The target was a CDI immunity protein domain-containing protein from Pasteurellaceae.

Target sequence: MYTQNSIPLYTAKGEDSRSPLNFFYGGTGGLDEPEFSIKSYFNIVYYEGDFLKAIYSVLVEKDGLCEEGADCYYPDMNSPFPEDHFEGVRFEIGGLCDPRYQIHVSEEICFMYFKKACERFLELHPEKEYAEFIYDILNNWEPSNMK

Starting binder sequence: GKKRYTAEEIIAAAKIKNPLSEKIRKNPKLSGLFQKVVDAMQDHPGDEFAIEAAAKAFVREVIAYSGDKLNALKVVKKLLRAARYLTILN

This is the structural model for those sequences.
């Protein structure tokens, strides 16, 4: 259906602030929130213009997508480095592998957060093209170890 | 004693299949910028500001060289993780 070359583009809406809280509600900007890193990830990726590419990379390709200061990683069990050997999906802010800014979630929880972020995206971008792209992915999603 | 790493050794250890990794190794400017990151980690492991400044310079030059921001970021972040593991964590 879609490839990296066919992913729709968008222009970020809302305040022109670089605050990671403007797109995805409920972020705190504080480390006390268990979901800080993943909420911040969605805000950063959205304002960089890469939100729909992240949907495709994370949910379809099972690869993750990184910005300069916000990362999403799947495990790489073939890596020689133990920090790449983990379960689930990792979200990280800051880019220096600081455990305080990392969260690991199951693929099912990762999918739940992407669904919430997609709902927010469609509130801001109600065009049919975006809904078709998003629901094609969400309705056909399966975890990496399906079967 | 503690082993001191070169950029070339870390690039080899990272075993990155993406062709950009080899292009970074072969490019003296890019490999030199990565060496500065490795040196900052080895010489000043607690100086997060110095490490971040060196890393930003390296990342931005690789993005400019590659012309593909997202692909470049995947490669450079793997290199930065490898450097941090080998010089600071290990």
């Amino acid at each position: 259906m879609y490839t990296q070359n066919s992913i729709p583009l968008y222009t970020a809406k809302g305040e022109d602030s670089r605050s990671p809280l403007n797109f995805f509600y409920g972020g705190t900007g504080g480390l006390d929130e268990p979901e800080f890193s993943i909420k911040s990830y969605f805000n950063i990726v959205y304002y960089e213009g890469d939100f729909l590419k992240a949907i495709y990379s994370v949910l379809v390709e099972k690869d993750g997508l990184c910005e300069e200061g916000a990362d999403c990683y799947y495990p790489d069990m073939n890596s020689p480095f133990p920090e790449d050997h983990f379960e689930g999906v990792r979200f990280e802010i800051g880019g220096l592998c600081d455990p305080r800014y990392q969260i690991h979630v199951s693929e099912e929880i990762c999918f739940m957060y992407f669904k919430k972020a997609c709902e927010r995206f469609l509130e801001l971008h109600p065009e049919k093209e975006y809904a078709e792209f998003i629901y094609d992915i969400l309705n056909n999603w399966e975890p990496s170890n399906m079967k | 004693g503690k082993k001191r790493y070169t950029a070339e050794e870390i690039i080899a250890a990272a075993k990155i299949k993406n062709p950009l990794s080899e292009k970074i190794r072969k490019n003296p400017k890019l490999s030199g910028l990565f060496q500065k990151v490795v040196d900052a980690m080895q010489d000043h492991p607690g100086d997060e500001f110095a490490i971040e400044a060196a890393a930003k310079a390296f990342v931005r030059e690789v993005i400019a060289y590659s012309g593909d921001k997202l692909n470049a970021l995947k490669v450079v972040k793997k290199l930065l993780r490898a450097a941090r593991y080998l010089t600071i964590l290990n």

All structures and binding outcomes described here were computed, and none was measured.

In the first step, the binder was changed by A13L in helix 1, with no net effect on predicted binding. Both alanine and leucine only grazed target P80 and F81, although binder L80 gained packing against target L96. The position appeared too peripheral for a larger side chain to help. The starting design remained the parent, meaning the best design so far, from which each new variant was made.

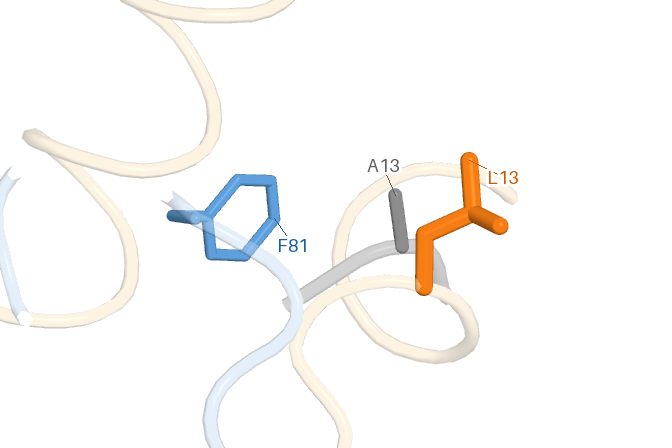
The A13L replacement near target F81, with the old side chain in gray, the new one in orange and target residues in blue. Each close-up shows one of several predicted models, with close polar atoms joined by dashes; some don't hold up in repeat predictions, and the text doesn't count them.

The L70M variant's affinity was estimated to be far lower than that of the parent. In binder helix 5, leucine had packed against target D50 and L65, whereas methionine reached only L65. A new contact between binder L73 and target C66 did not compensate. The flexible, unbranched chain probably fitted this spot less well, and L70 was kept.

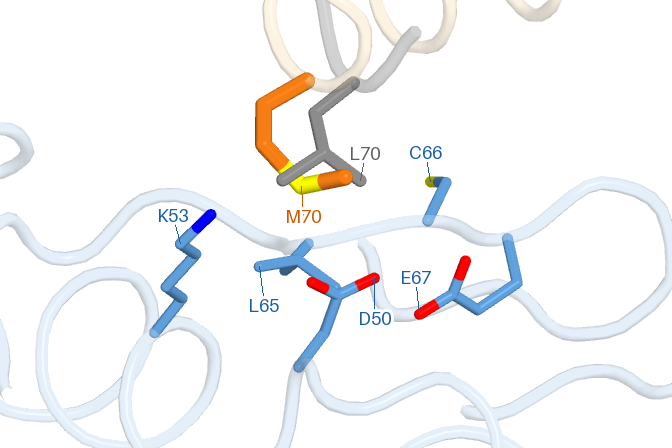
The L70M replacement beside target D50, K53 and L65.

After L70V, the binder showed a loss in predicted affinity relative to the parent. The shorter valine also held target L65 but not D50, and binder L73 again met target C66. Since both replacements were hydrophobic, the site seemed to depend on the particular reach and shape of leucine, which stayed in place.

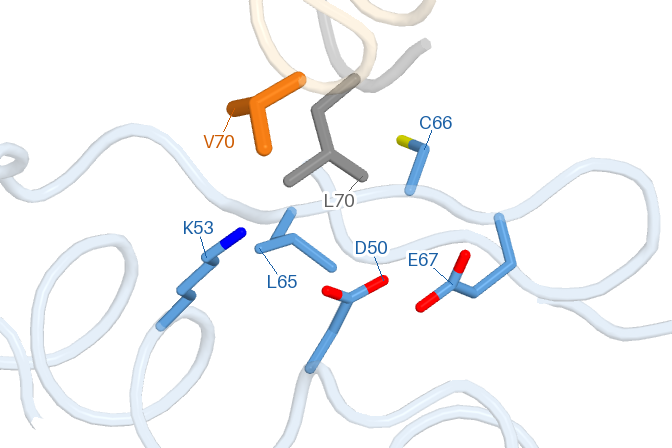
The L70V replacement beside target D50, K53 and L65.

Introducing Y85W in helix 5 left modelled binding about the same. Tryptophan packed against target F81 and P82 just as tyrosine had, suggesting that either aromatic side chain could cover this surface. The parent was retained.

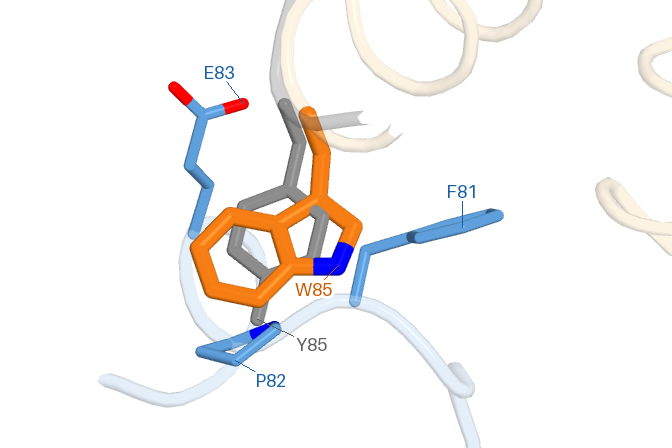
The Y85W replacement next to target F81, P82 and E83.

The affinity of the K77D variant was computed to be far below the parent's. This helix 5 lysine had packed against target C66, E68 and D71, donated hydrogen bonds to the backbone of E67 and E68, and formed a salt bridge with D71. Aspartate did none of this and placed a negative charge near D71. Binder R81 also lost its hydrogen bond to target Y73, while binder L73 gained contact with target C66. Lost anchoring and charge repulsion probably both contributed, and the replacement was discarded.

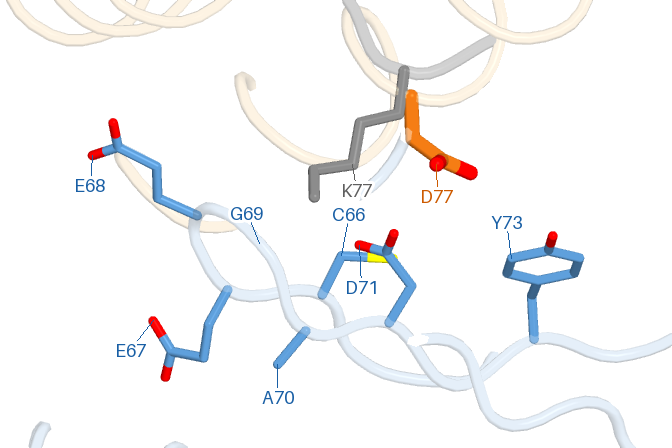
The K77D replacement against the target stretch from C66 to D71.

After R81A, the binder was predicted to lose much affinity. One turn along the helix from K77, arginine had packed against and hydrogen-bonded to target Y73 and formed a salt bridge with target D84. Alanine merely brushed target C97. Those interactions evidently outweighed any cost of the arginine lying near the positive target R90, and R81 was kept.

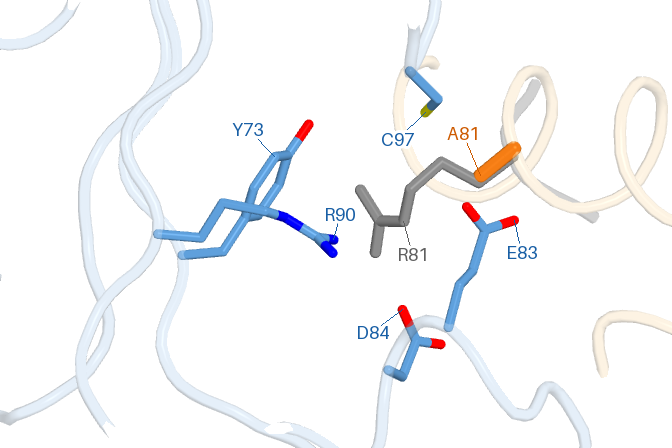
The R81A replacement among target Y73, D84, R90 and C97.

The binder was next changed by K74E, which impaired predicted binding. A salt bridge from helix 5 to target D63 gave way to two negative side chains in proximity. The loss of this charge pairing was the likely cause, and the parent stood.

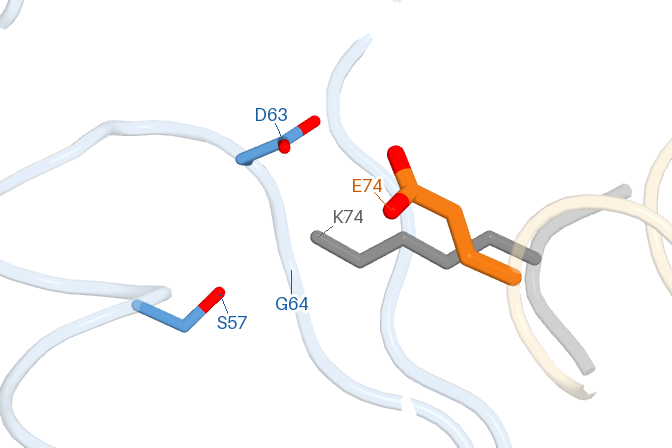
The K74E replacement near target S57, D63 and G64.

The A82I variant's affinity was estimated to be lower than the parent's. Isoleucine packed against target F81 as alanine had. Elsewhere, binder R84 gained contact with target L96, and binder K77 lost its packing against target C66. The bulkier side chain may have shifted how helix 5 sat, although the contacts gave no clear explanation. Alanine was retained.

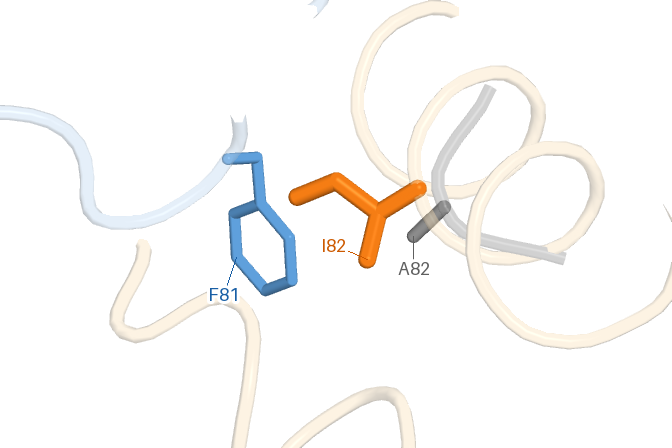
The A82I replacement facing target F81.

With R81K, the binder showed a drop in modelled affinity. Lysine preserved the packing on target Y73 and the salt bridge with target D84, and still lay near target R90, but the hydrogen bond to Y73 disappeared. The loss was smaller than with alanine, suggesting that a long, positive side chain did part of the job and arginine's guanidinium group added the rest. The parent was unchanged.

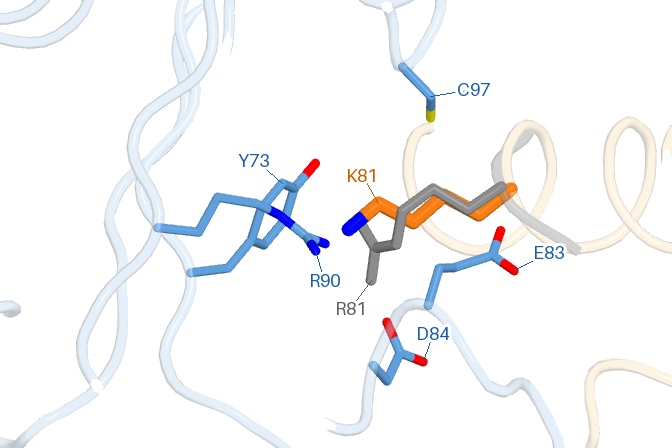
The R81K replacement among target Y73, D84 and R90.

Changing the binder by R81Y severely impaired computed binding. Tyrosine packed against target E83 and C97, giving up the interactions with target Y73 and D84, and binder R84 lost its contact with C97. Bulk and a hydroxyl group apparently could not stand in for the positive charge, so arginine stayed.

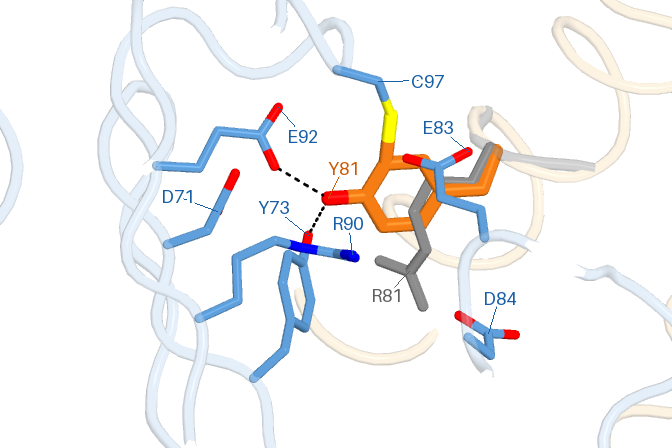
The R81Y replacement among target Y73, E83, D84 and C97.

The K74Y variant was estimated to bind far more weakly than the parent and was set aside. The salt bridge with target D63 was lost, and tyrosine found no stable partner on the target. Together with K74E, this pointed to a need for positive charge here, though the contacts did not explain why a neutral ring fared worse than a reversed charge.

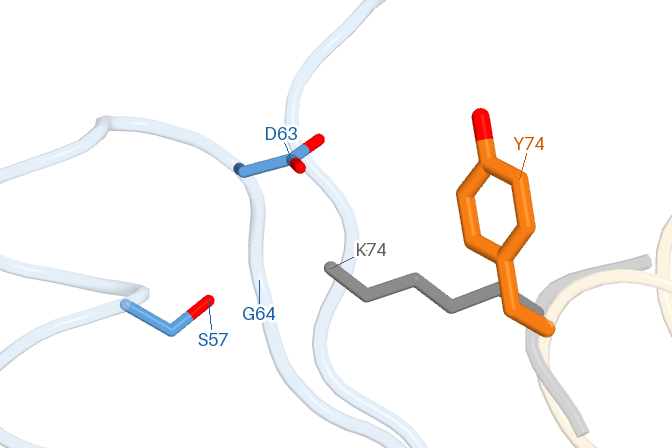
The K74Y replacement near target S57, D63 and G64.

After R84Y, the binder showed a gain in predicted affinity over the parent. This helix 5 arginine had packed against target C97 without forming a salt bridge, and tyrosine kept that packing. Binder L73 now met target C66, binder L80 met target L96, and binder Y85 gained a hydrogen bond to target D84 while leaving target P82. An uncharged side chain probably suited the nonpolar surface around C97 and let neighboring residues settle. This variant became the parent.

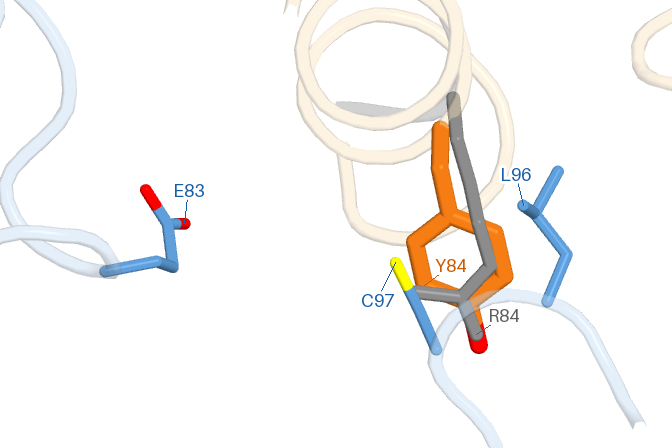
The R84Y replacement beside target E83, L96 and C97.

The new parent was changed by K77N, and predicted binding weakened. Asparagine made a hydrogen bond to target D71 but lost lysine's salt bridge, packing and backbone hydrogen bonds. Binder L80 parted from target L96, and binder R81 lost its hydrogen bond to target Y73. As with aspartate, a short side chain without positive charge seemed unable to engage this acidic loop fully, and K77 was kept.

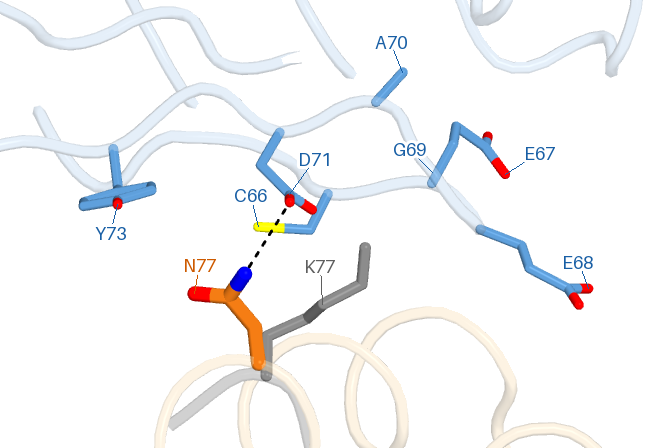
The K77N replacement against the target stretch from C66 to D71.

The Y84V variant's affinity was estimated to be higher than that of the parent. Valine packed against both target L96 and C97, where tyrosine had contacted only C97, and binder Y85 also came to rest on C97. The gain came despite lost packing of binder L80 on target L96 and of binder L89 on target E83. A compact hydrophobic side chain appeared to fit this patch better and may have left room for the adjacent ring. V84 was carried forward in the new parent.

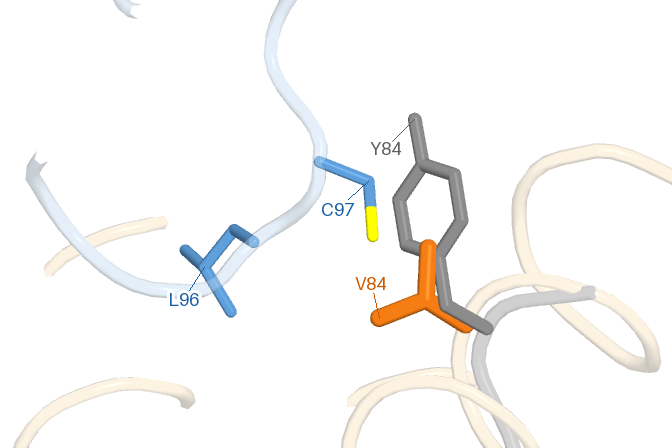
The Y84V replacement beside target L96 and C97.

After Y85N, the binder showed a large loss in computed affinity. In this parent, tyrosine packed against target F81, E83, D84 and C97 and hydrogen-bonded to target D84 and R90. Asparagine retained only F81 and E83, with a hydrogen bond to the latter. Binder R81 gained salt bridges with target E83 and E92, but binder L73 left target C66, and binder E48 lost both its salt bridge with target R100 and its unfavorable proximity to target D98. A small polar group apparently could not replace the ring, and the variant was dropped.

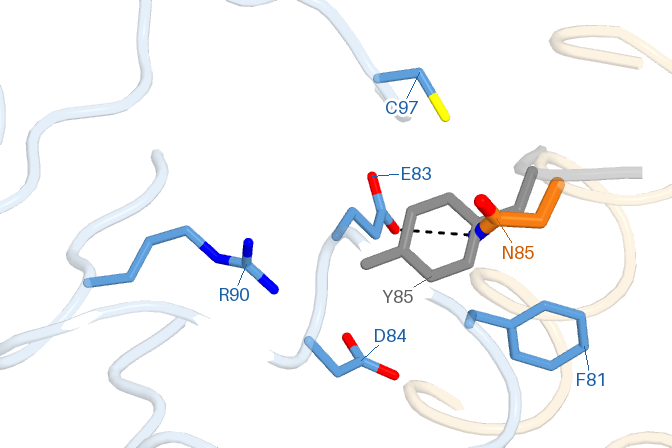
The Y85N replacement among target F81, E83, D84, R90 and C97.

The Y85V replacement greatly impaired modelled binding. Valine contacted only target F81, losing the rest of tyrosine's packing and its hydrogen bonds. Hydrophobic character without sufficient reach seemed inadequate here, and the parent was retained.

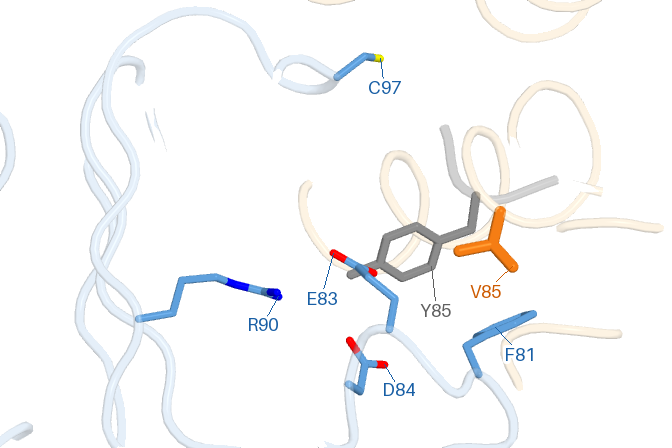
The Y85V replacement among target F81, E83, D84, R90 and C97.

The affinity of the R60Y variant was predicted to fall below the parent's. From binder helix 4, arginine had formed a salt bridge with target E68, whereas tyrosine made no lasting contact. Binder R81 no longer lay near target R90, but any relief of that repulsion was apparently too small to offset the lost bridge. R60 was kept.

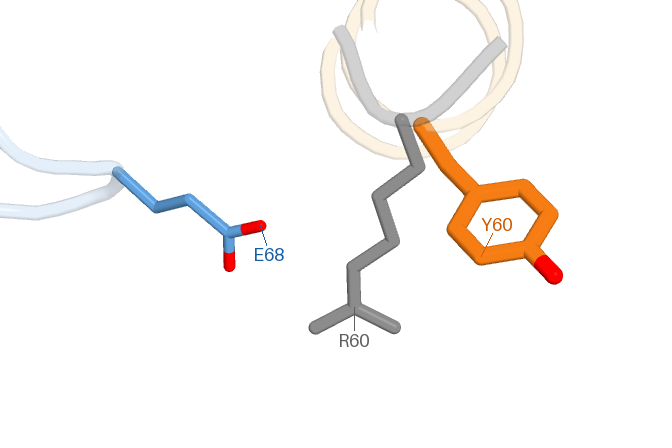
The R60Y replacement near target E68.

After Y85W, now made in the V84 parent, the binder showed a loss in predicted affinity and was not carried forward. Tryptophan packed against target F81 and P82, as it had in the starting design, where the same replacement was neutral. The tyrosine it displaced, however, now packed more widely and hydrogen-bonded to target D84 and R90. The cost of the replacement thus seemed to depend on interactions that tyrosine had acquired as its neighbor changed.

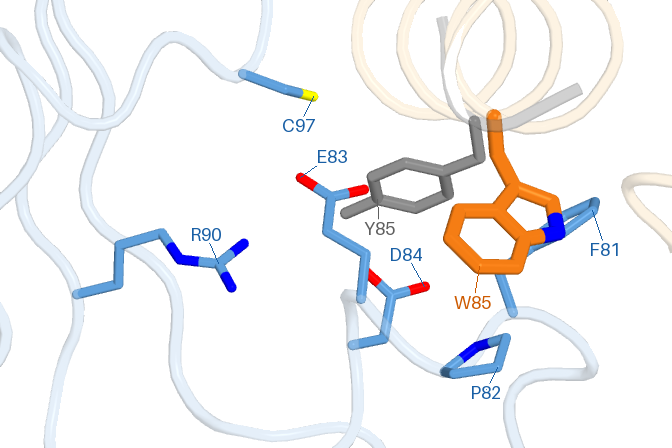
The Y85W replacement in the V84 parent, among target F81, P82, D84 and R90.

The best design overall differed from the start only by R84V, reached by way of tyrosine. It was predicted to bind better than the starting design, and its interface was modelled with confidence.

Final binder sequence: GKKRYTAEEIIAAAKIKNPLSEKIRKNPKLSGLFQKVVDAMQDHPGDEFAIEAAAKAFVREVIAYSGDKLNALKVVKKLLRAAVYLTILN

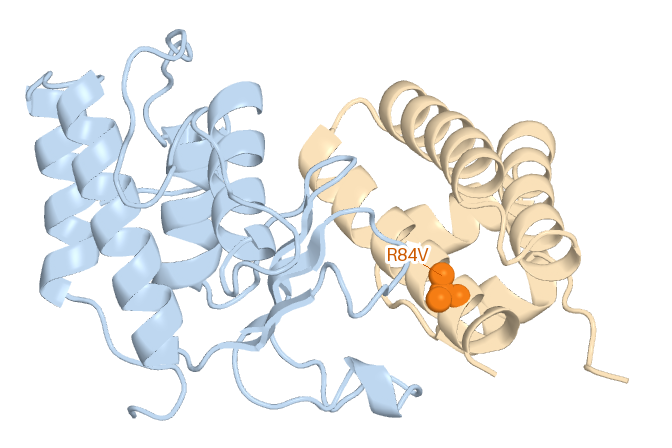
The whole final complex, with the target in pale blue, the binder in pale orange and the side chain that differs from the start, V84, as orange spheres.

Overall, the predictions favored a binder whose helix 5, supported by helix 4, presented long, positive side chains to the target's acidic residues. Binder K77 engaged target D71 and the backbone of E67 and E68, R81 engaged target Y73 and D84, K74 paired with target D63, and R60 with target E68. Every neutral or acidic replacement tried at these positions lowered predicted affinity, as did lysine at 81. Binder K69 also formed salt bridges with target D50 and E67, but was not varied.

At the packing positions, the predictions favored specific shapes: leucine at binder position 70 against target D50 and L65, alanine at 82 against target F81, and a compact hydrophobic valine at 84 against target L96 and C97. Tyrosine was preferred at 85, where its ring packed broadly and its hydroxyl could hydrogen-bond to target D84 and R90. The predictions argued against methionine or valine at 70, the bulkier isoleucine at 82, arginine at 84, small side chains at 85 and, once V84 was present, tryptophan at 85.